Scientist: The binder covers a lysine-rich surface of helices, strands and loops on tRNA(adenine(34)) deaminase from the Terrabacteria group.

The target sequence, possibly one domain of the enzyme, is: MNDRYFMELAYKNAKKAYKMDESPIGAVIVRGNEVISCGYNKKNKTNDVTNHAEIIAIRKACKKLNNWRLNDCKIYITLEPCPMCASAIRQARIKEIYYNESNRNSQNIEIIEKILSVTDINPKVKITKTDFSDLAANNILNSFYQKKR

The starting minibinder, 74 residues long, is: SREEMIEILKKLFEFFMDKQEAVEDAVEDIEIEAKKNGLDPEKLKRIKEAGQIIIDFYSGLQTITNKMIKILEQ

Modelled complex:
């Protein structure tokens, strides 16, 4: 299993969100080569502003591993994480973030990198943009926003 | 080939993962409906506990399937 496979799973989850009229964002948490959890956006369905794909994936991973510390884990996200999710990932001690699409509505990446590099008891989190343009070319995010008008 | 066997197990893993998510979603839908209709909190708790047993079962199947994949990758 490799970065492309994990990102494909993240997009499978984003498609589930799209079918439920949610922002089409998916996340996958991996330890070594093992998929630990997946999540997709459920904010509208649950009336919970914090129910982003990343937060749901973190909660499920912590429950599966019976540990709030997700040391040695990586997270694969279809879209650049927001500041809330970046902070949660750092608090969970996840080592690496992979995202495939940039957020077109804001220039948040500098803010995200600052959040992930805060020097405290939490380790620094590495963030990397992947370039699987064929996965992004399915373009469900643009279709979602066109539908919303 | 080894790669073919691993691909079969990846599909099995994804099947169990999809089933776990379906149970999680069903329990969540029940909870949302219960809050709208004022279901007895104790009954809701029992349904959620039963659902969690099913979720844990599918999670265990995923762990076992990953062990099978690990054996083939060695």
């Amino acid at each position: 299993m490799n970065d492309r496979y994990f990102m494909e799973l993240a997009y499978k989850n984003a498609k589930k969100a799209y079918k439920m009229d949610e922002s089409p964002i998916g996340a996958v948490i991996v330890r070594g080569n093992e998929v630990i959890s997946c999540g997709y956006n459920k904010k509208n369905k649950t009336n919970d502003v914090t129910n982003h794909a990343e937060i749901i994936a973190i909660r499920k991973a912590c429950k599966k591993l019976n540990n709030w510390r997700l040391n040695d884990c990586k997270i694969y996200i279809t879209l650049e994480p927001c500041p809330m999710c970046a902070s949660a990932i750092r608090q969970a001690r996840i080592k690496e973030i992979y995202y495939n699409e940039s957020n077109r509505n804001s220039q948040n990446i500098e803010i995200i990198e600052k959040i992930l590099s805060v020097t405290d008891i939490n380790p620094k989190v590495k963030i990397t943009k992947t370039d699987f343009s064929d996965l992004a070319a399915n373009n469900i995010l643009n279709s979602f926003y066109q539908k919303k008008r | 080939s080894r790669e073919e066997m691993i691909e079969i197990l990846k599909k099995l893993f994804e099947f169990f993962m999809d089933k776990q998510e379906a149970v999680e979603d069903a329990v969540e839908d029940i909870e949302i409906e219960a809050k709208k209709n004022g279901l007895d909190p104790e009954k809701l708790k029992r349904i959620k506990e039963a659902g969690q047993i099913i979720i844990d079962f599918y999670s265990g199947l995923q762990t076992i399937t990953n062990k099978m994949i690990k054996i083939l990758e060695q």

How do they meet?

Colleague: The binder's first helix crosses a nonpolar patch around target Leu9, Val35 and Cys38, and offers acidic side chains to target Lys12, Lys16, Lys42, Lys45 and Lys60. Its second helix reaches target Met1, Glu34 and Lys63. All structures and outcomes here come from comparing computed models, not from measurement.

Scientist: What does K10R do in the first helix?

Colleague: Binder Lys10 rests against target Met1 and Tyr5. Predicted binding is about the same with arginine. It keeps those contacts, and binder Met17 gains one with target Leu9. The long, positive side chains seem interchangeable here.

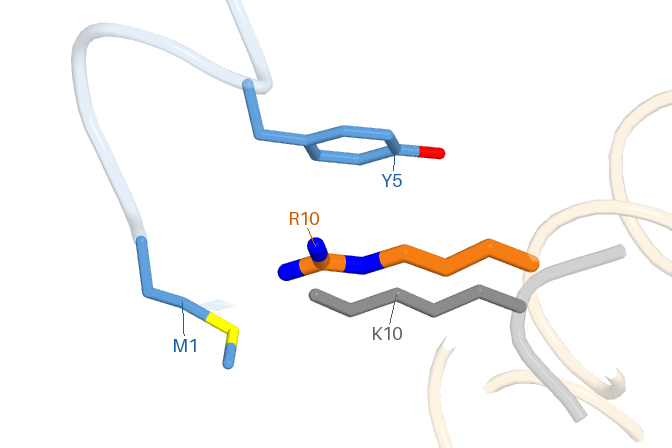
K10R is shown near target Met1 and Tyr5, with the old side chain gray, the new one orange and target residues blue. Dashes in these pictures mark polar contacts in a single prediction; only those that persist from model to model count as bonds in the text.

Scientist: And K10L, which removes the charge beside target Met1 and Tyr5?

Colleague: It comes out level in the prediction. Leucine touches the same residues, and binder Met17 again reaches target Leu9, suggesting that the charge contributes little.

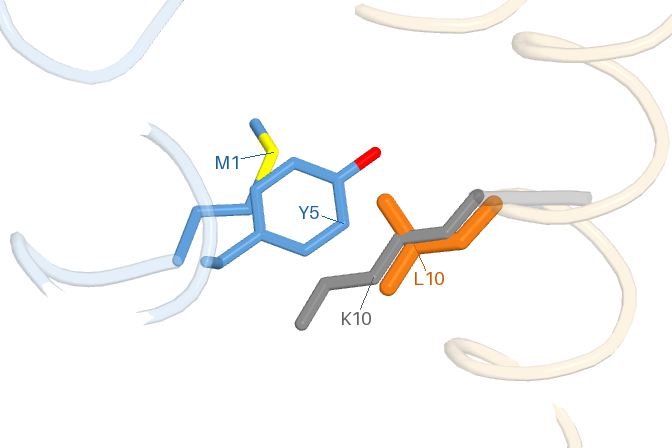
K10L is shown beside target Met1 and Tyr5.

Scientist: What about E21P, further along that helix?

Colleague: Binder Glu21 forms a salt bridge with target Lys16. The mutation is predicted to weaken binding, and the model cannot place the binder reliably. Proline lacks a backbone amide hydrogen, so it may disturb the helix as well as removing the charge pair.

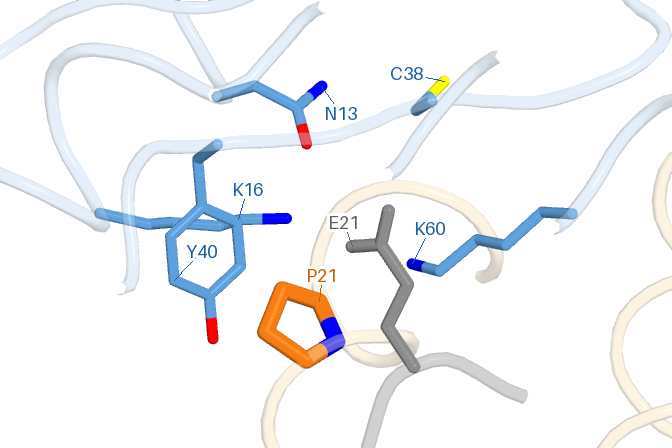
E21P is shown with target Asn13, Lys16, Cys38, Tyr40 and Lys60.

Scientist: Binder Asp29 pairs with target Lys45. What happens with D29N?

Colleague: The model sees little change in binding. Asparagine makes a hydrogen bond to that lysine in place of the salt bridge, so a neutral group of similar size apparently suffices.

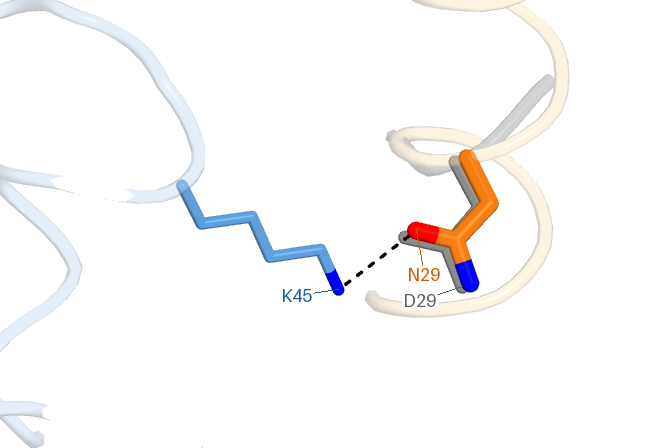
D29N is shown beside target Lys45.

Scientist: How about T63D in the second helix?

Colleague: Binder Thr63 only grazes target Glu34 and Lys64. The mutant is expected to bind about as well as the start. Aspartate forms a salt bridge with Lys64, whose benefit may be offset by the cost of shedding water or by the nearby acid.

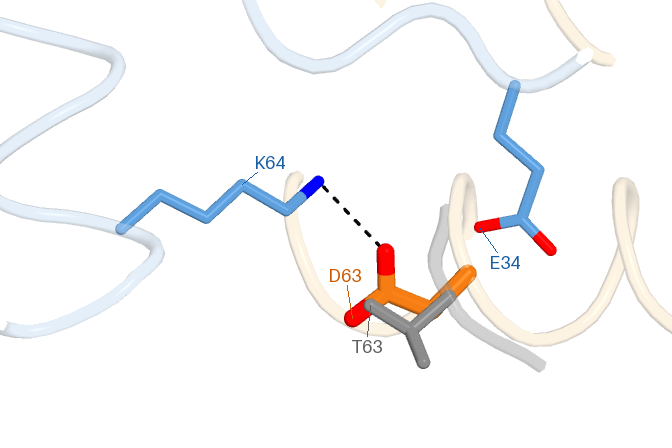
T63D is shown with target Glu34 and Lys64.

Scientist: And S59D, where the binder's serine just brushes target Lys64?

Colleague: Predicted binding holds steady. Aspartate lies against the lysine and forms a salt bridge, but water probably competes well for such a charge pair.

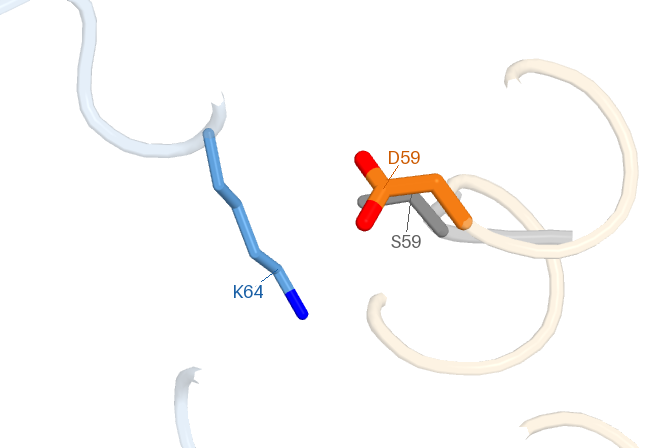
S59D is shown beside target Lys64.

Scientist: Back in the first helix, what does D25V do?

Colleague: Binder Asp25 hydrogen-bonds to target Tyr40 and pairs with target Lys42. The mutant comes out neither ahead nor behind in the prediction. Valine only skims target Tyr40 and Lys45. Binder Glu21 trades target Lys16 for a hydrogen bond to Tyr40, while binder Met17 and Glu28 settle against target Leu9 and Lys42, respectively. These shifts may compensate.

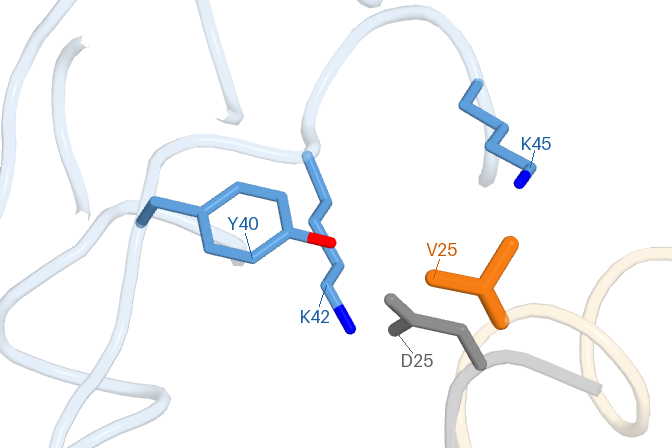
D25V is shown with target Tyr40, Lys42 and Lys45.

Scientist: What about E73Q, near the binder's C-terminus?

Colleague: Binder Glu73 has only marginal contact with target Met1. The mutation leaves predicted binding essentially unchanged. Glutamine is just as peripheral, which likely explains why.

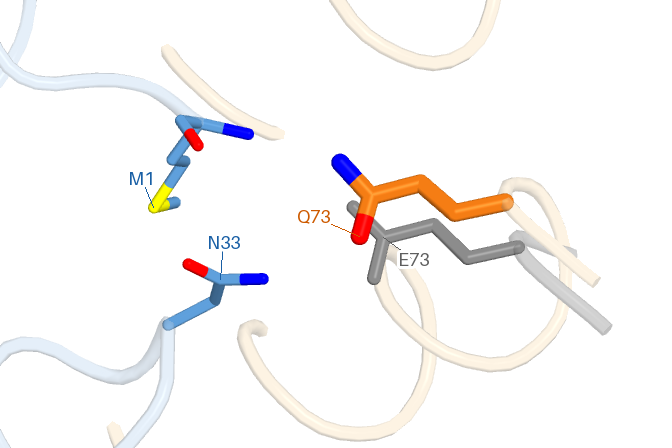
E73Q is shown near target Met1 and Asn33.

Scientist: K10G removes the side chain that lies on target Met1 and Tyr5. How does it fare?

Colleague: It is about as likely to bind, by the model. Glycine retains a faint contact with Tyr5, binder Asp18 loses its salt bridge to target Lys12, and binder Met17 reaches target Leu9. With arginine and leucine also tolerated, position 10 seems undemanding.

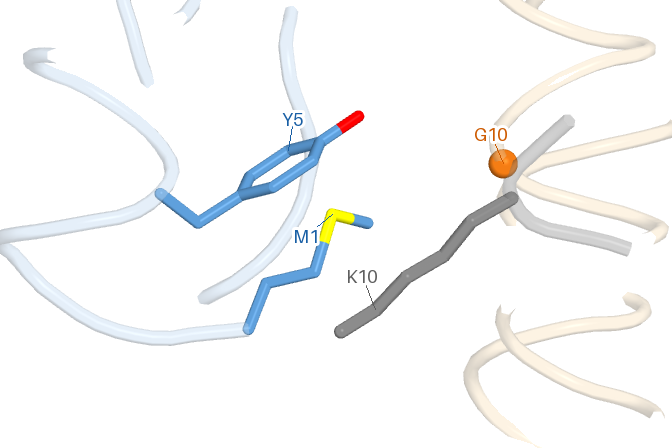
K10G is shown with target Met1 and Tyr5.

Scientist: Binder Phe13 sits against target Val35. What does F13D do?

Colleague: The prediction is roughly a tie. Aspartate scarcely reaches Val35, but binder Met17 now contacts it, and binder Gln62 hydrogen-bonds to target Lys64. The methionine may partly cover for the missing ring.

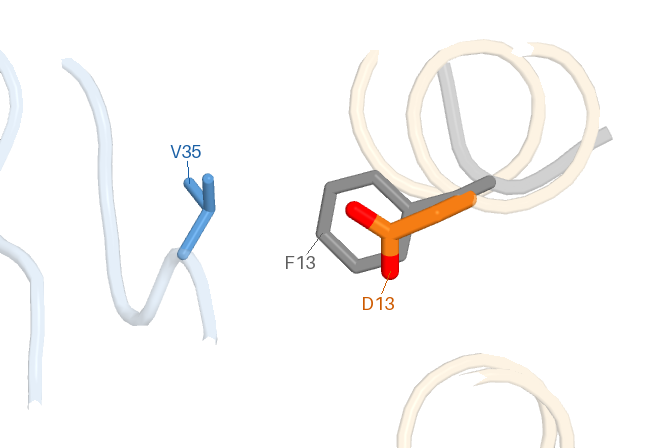
F13D is shown beside target Val35.

Scientist: And M17R, a helical turn away?

Colleague: Binder Met17 lies against target Cys38. Arginine is predicted to impair binding, so the start remains the running best. No dependable bound arrangement emerges to explain this, though a positive charge probably suits neither the nonpolar patch nor the surrounding lysines.

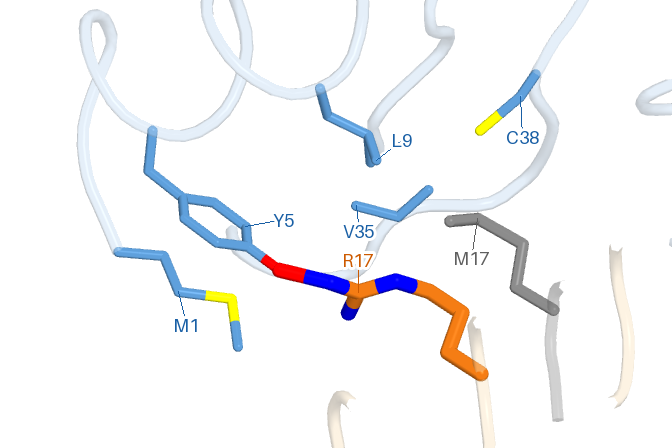
M17R is shown with target Met1, Tyr5, Leu9, Val35 and Cys38.

Scientist: What does E21N do, replacing the glutamate paired with target Lys16?

Colleague: It is predicted to strengthen binding and becomes the running best. Asparagine hydrogen-bonds to target Asn13 and Lys60 and rests against target Tyr40. Binder Asp25 gains contact with target Met20 and a backbone hydrogen bond with target Lys45, while binder Glu28 leans on target Lys42. A short amide can both donate and accept hydrogen bonds, which may suit this polar spot without proline's strain on the helix.

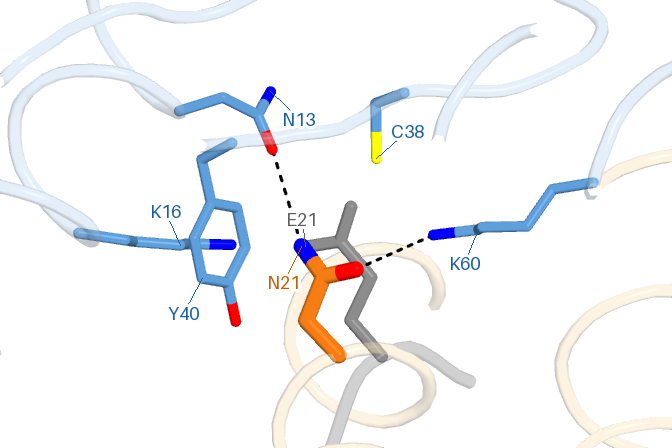
E21N is shown with target Asn13, Lys16, Cys38, Tyr40 and Lys60.

Scientist: With E21N carried forward, what about D29E, lengthening the acid paired with target Lys45?

Colleague: That mutant comes out behind in the prediction. Glutamate keeps the salt bridge and lies along the lysine, but binder Asp25 and Glu28 lose their salt bridges to it, and Asp25's backbone hydrogen bond goes too. Since asparagine is tolerated in the starting design, the extra length may be the trouble, drawing Lys45 from its other partners.

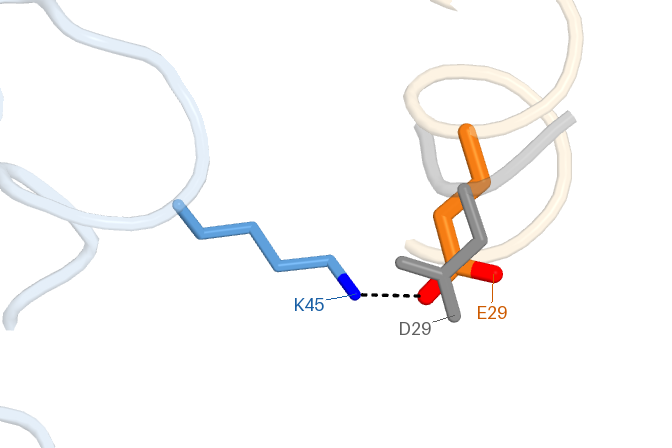
D29E is shown beside target Lys45.

Scientist: Binder Asp18 bridges target Lys12 and Lys16. How does D18L compare?

Colleague: It is expected to be a weaker binder than the running best. Leucine finds no stable contact. Binder Glu14 now touches Lys12 but loses its hydrogen bond to target Tyr5, binder Asp25 leaves target Met20 and pairs with Lys16, and binder Ile69 leaves target Met1. A nonpolar side chain presumably cannot replace an acid between these lysines.

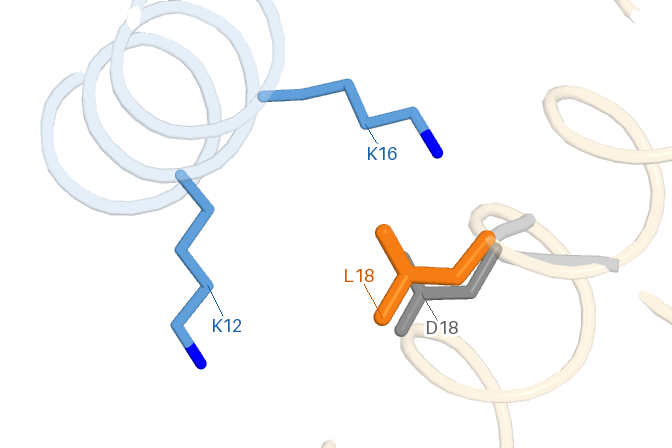
D18L is shown with target Lys12 and Lys16.

Scientist: What happens with E28I?

Colleague: Binder Glu28, in the first helix, lies against target Lys42 and forms salt bridges with it and target Lys45. The mutation is predicted to improve binding, making E21N/E28I the running best. Isoleucine nestles against target Lys45 and Thr46, and binder Glu24 picks up Lys42. Binder Asp25 loses its bonds to Lys45, and binder Lys10 leaves target Met1. The gain may come from nonpolar contact with the lysine's carbon chain and the threonine's methyl group.

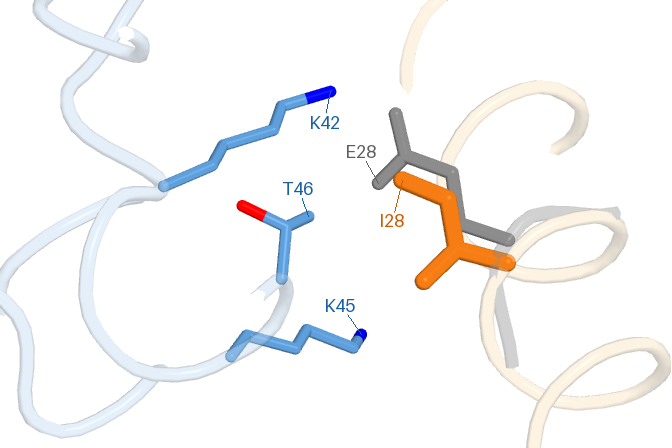
E28I is shown with target Lys42, Lys45 and Thr46.

Scientist: And D25F on that background?

Colleague: Binder Asp25 now touches target Met20, hydrogen-bonds to target Tyr40 and pairs with target Lys42. The mutant is far less likely to bind, by the model, and its placement is too uncertain to read contacts from. Valine's tolerance points to the ring's bulk as the likely problem, although Asp25 may also matter more alongside E21N/E28I.

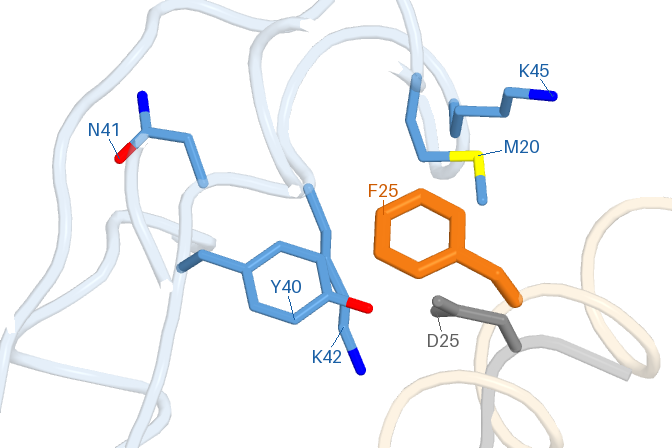
D25F is shown with target Met20, Tyr40, Asn41, Lys42 and Lys45.

Scientist: What does N66Q do in the second helix?

Colleague: Binder Asn66 touches and hydrogen-bonds to target Glu34, and also bonds to the backbone of target Val35. Glutamine comes out ahead in the prediction and is kept. It gives up the Glu34 hydrogen bond, retains the backbone one and lies against target Met1, Glu34 and Val35, so its extra reach plausibly improves the fit. Binder Phe13 gains target Leu9, and binder Gln52 and Ser59 hydrogen-bond to target Lys63 and Lys64, respectively. Salt bridges from binder Glu14 to target Lys12 and binder Glu24 to target Lys42 disappear.

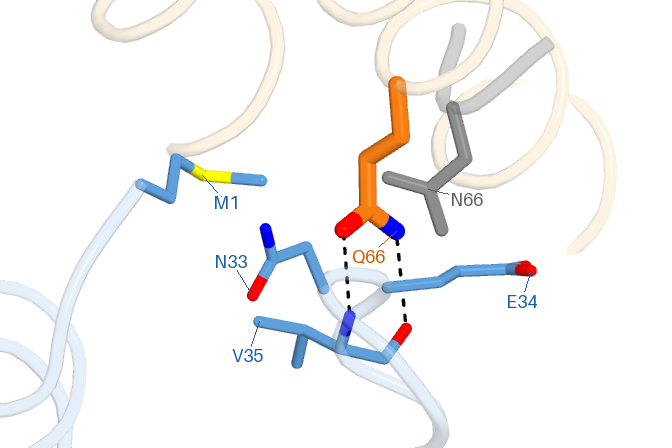
N66Q is shown with target Met1, Asn33, Glu34 and Val35.

Scientist: Which design is best overall?

Colleague: E21N/E28I/N66Q has a confidently modelled interface and is expected to be a far stronger binder than the start.

Its sequence is: SREEMIEILKKLFEFFMDKQNAVEDAVIDIEIEAKKNGLDPEKLKRIKEAGQIIIDFYSGLQTITQKMIKILEQ

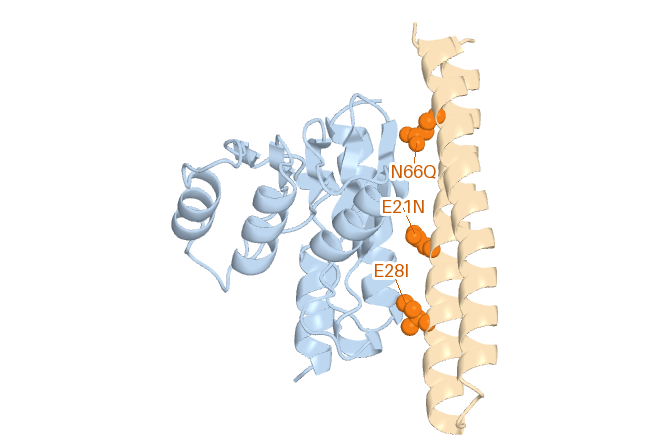
The whole final complex is shown with the target pale blue, the binder pale orange and the side chains changed by E21N/E28I/N66Q as orange spheres.

Scientist: So what does this target want from a binder?

Colleague: The predictions favor a short amide at binder position 21, beside target Asn13 and Tyr40; a branched nonpolar residue at 28, against target Lys45 and Thr46; and glutamine at 66, reaching the backbone of target Val35. They also favor keeping binder Met17 on target Leu9 and Cys38, binder Asp18 between target Lys12 and Lys16, and compact side chains at binder positions 25 and 29.

Binder positions 10, 13 and 73 tolerate the mutations tried, and extra acids at 59 or 63 bring no predicted gain despite the target's many lysines. The predictions argue against proline at binder position 21, arginine at 17, leucine at 18, a longer acid at 29 and, most strongly, a bulky ring at 25.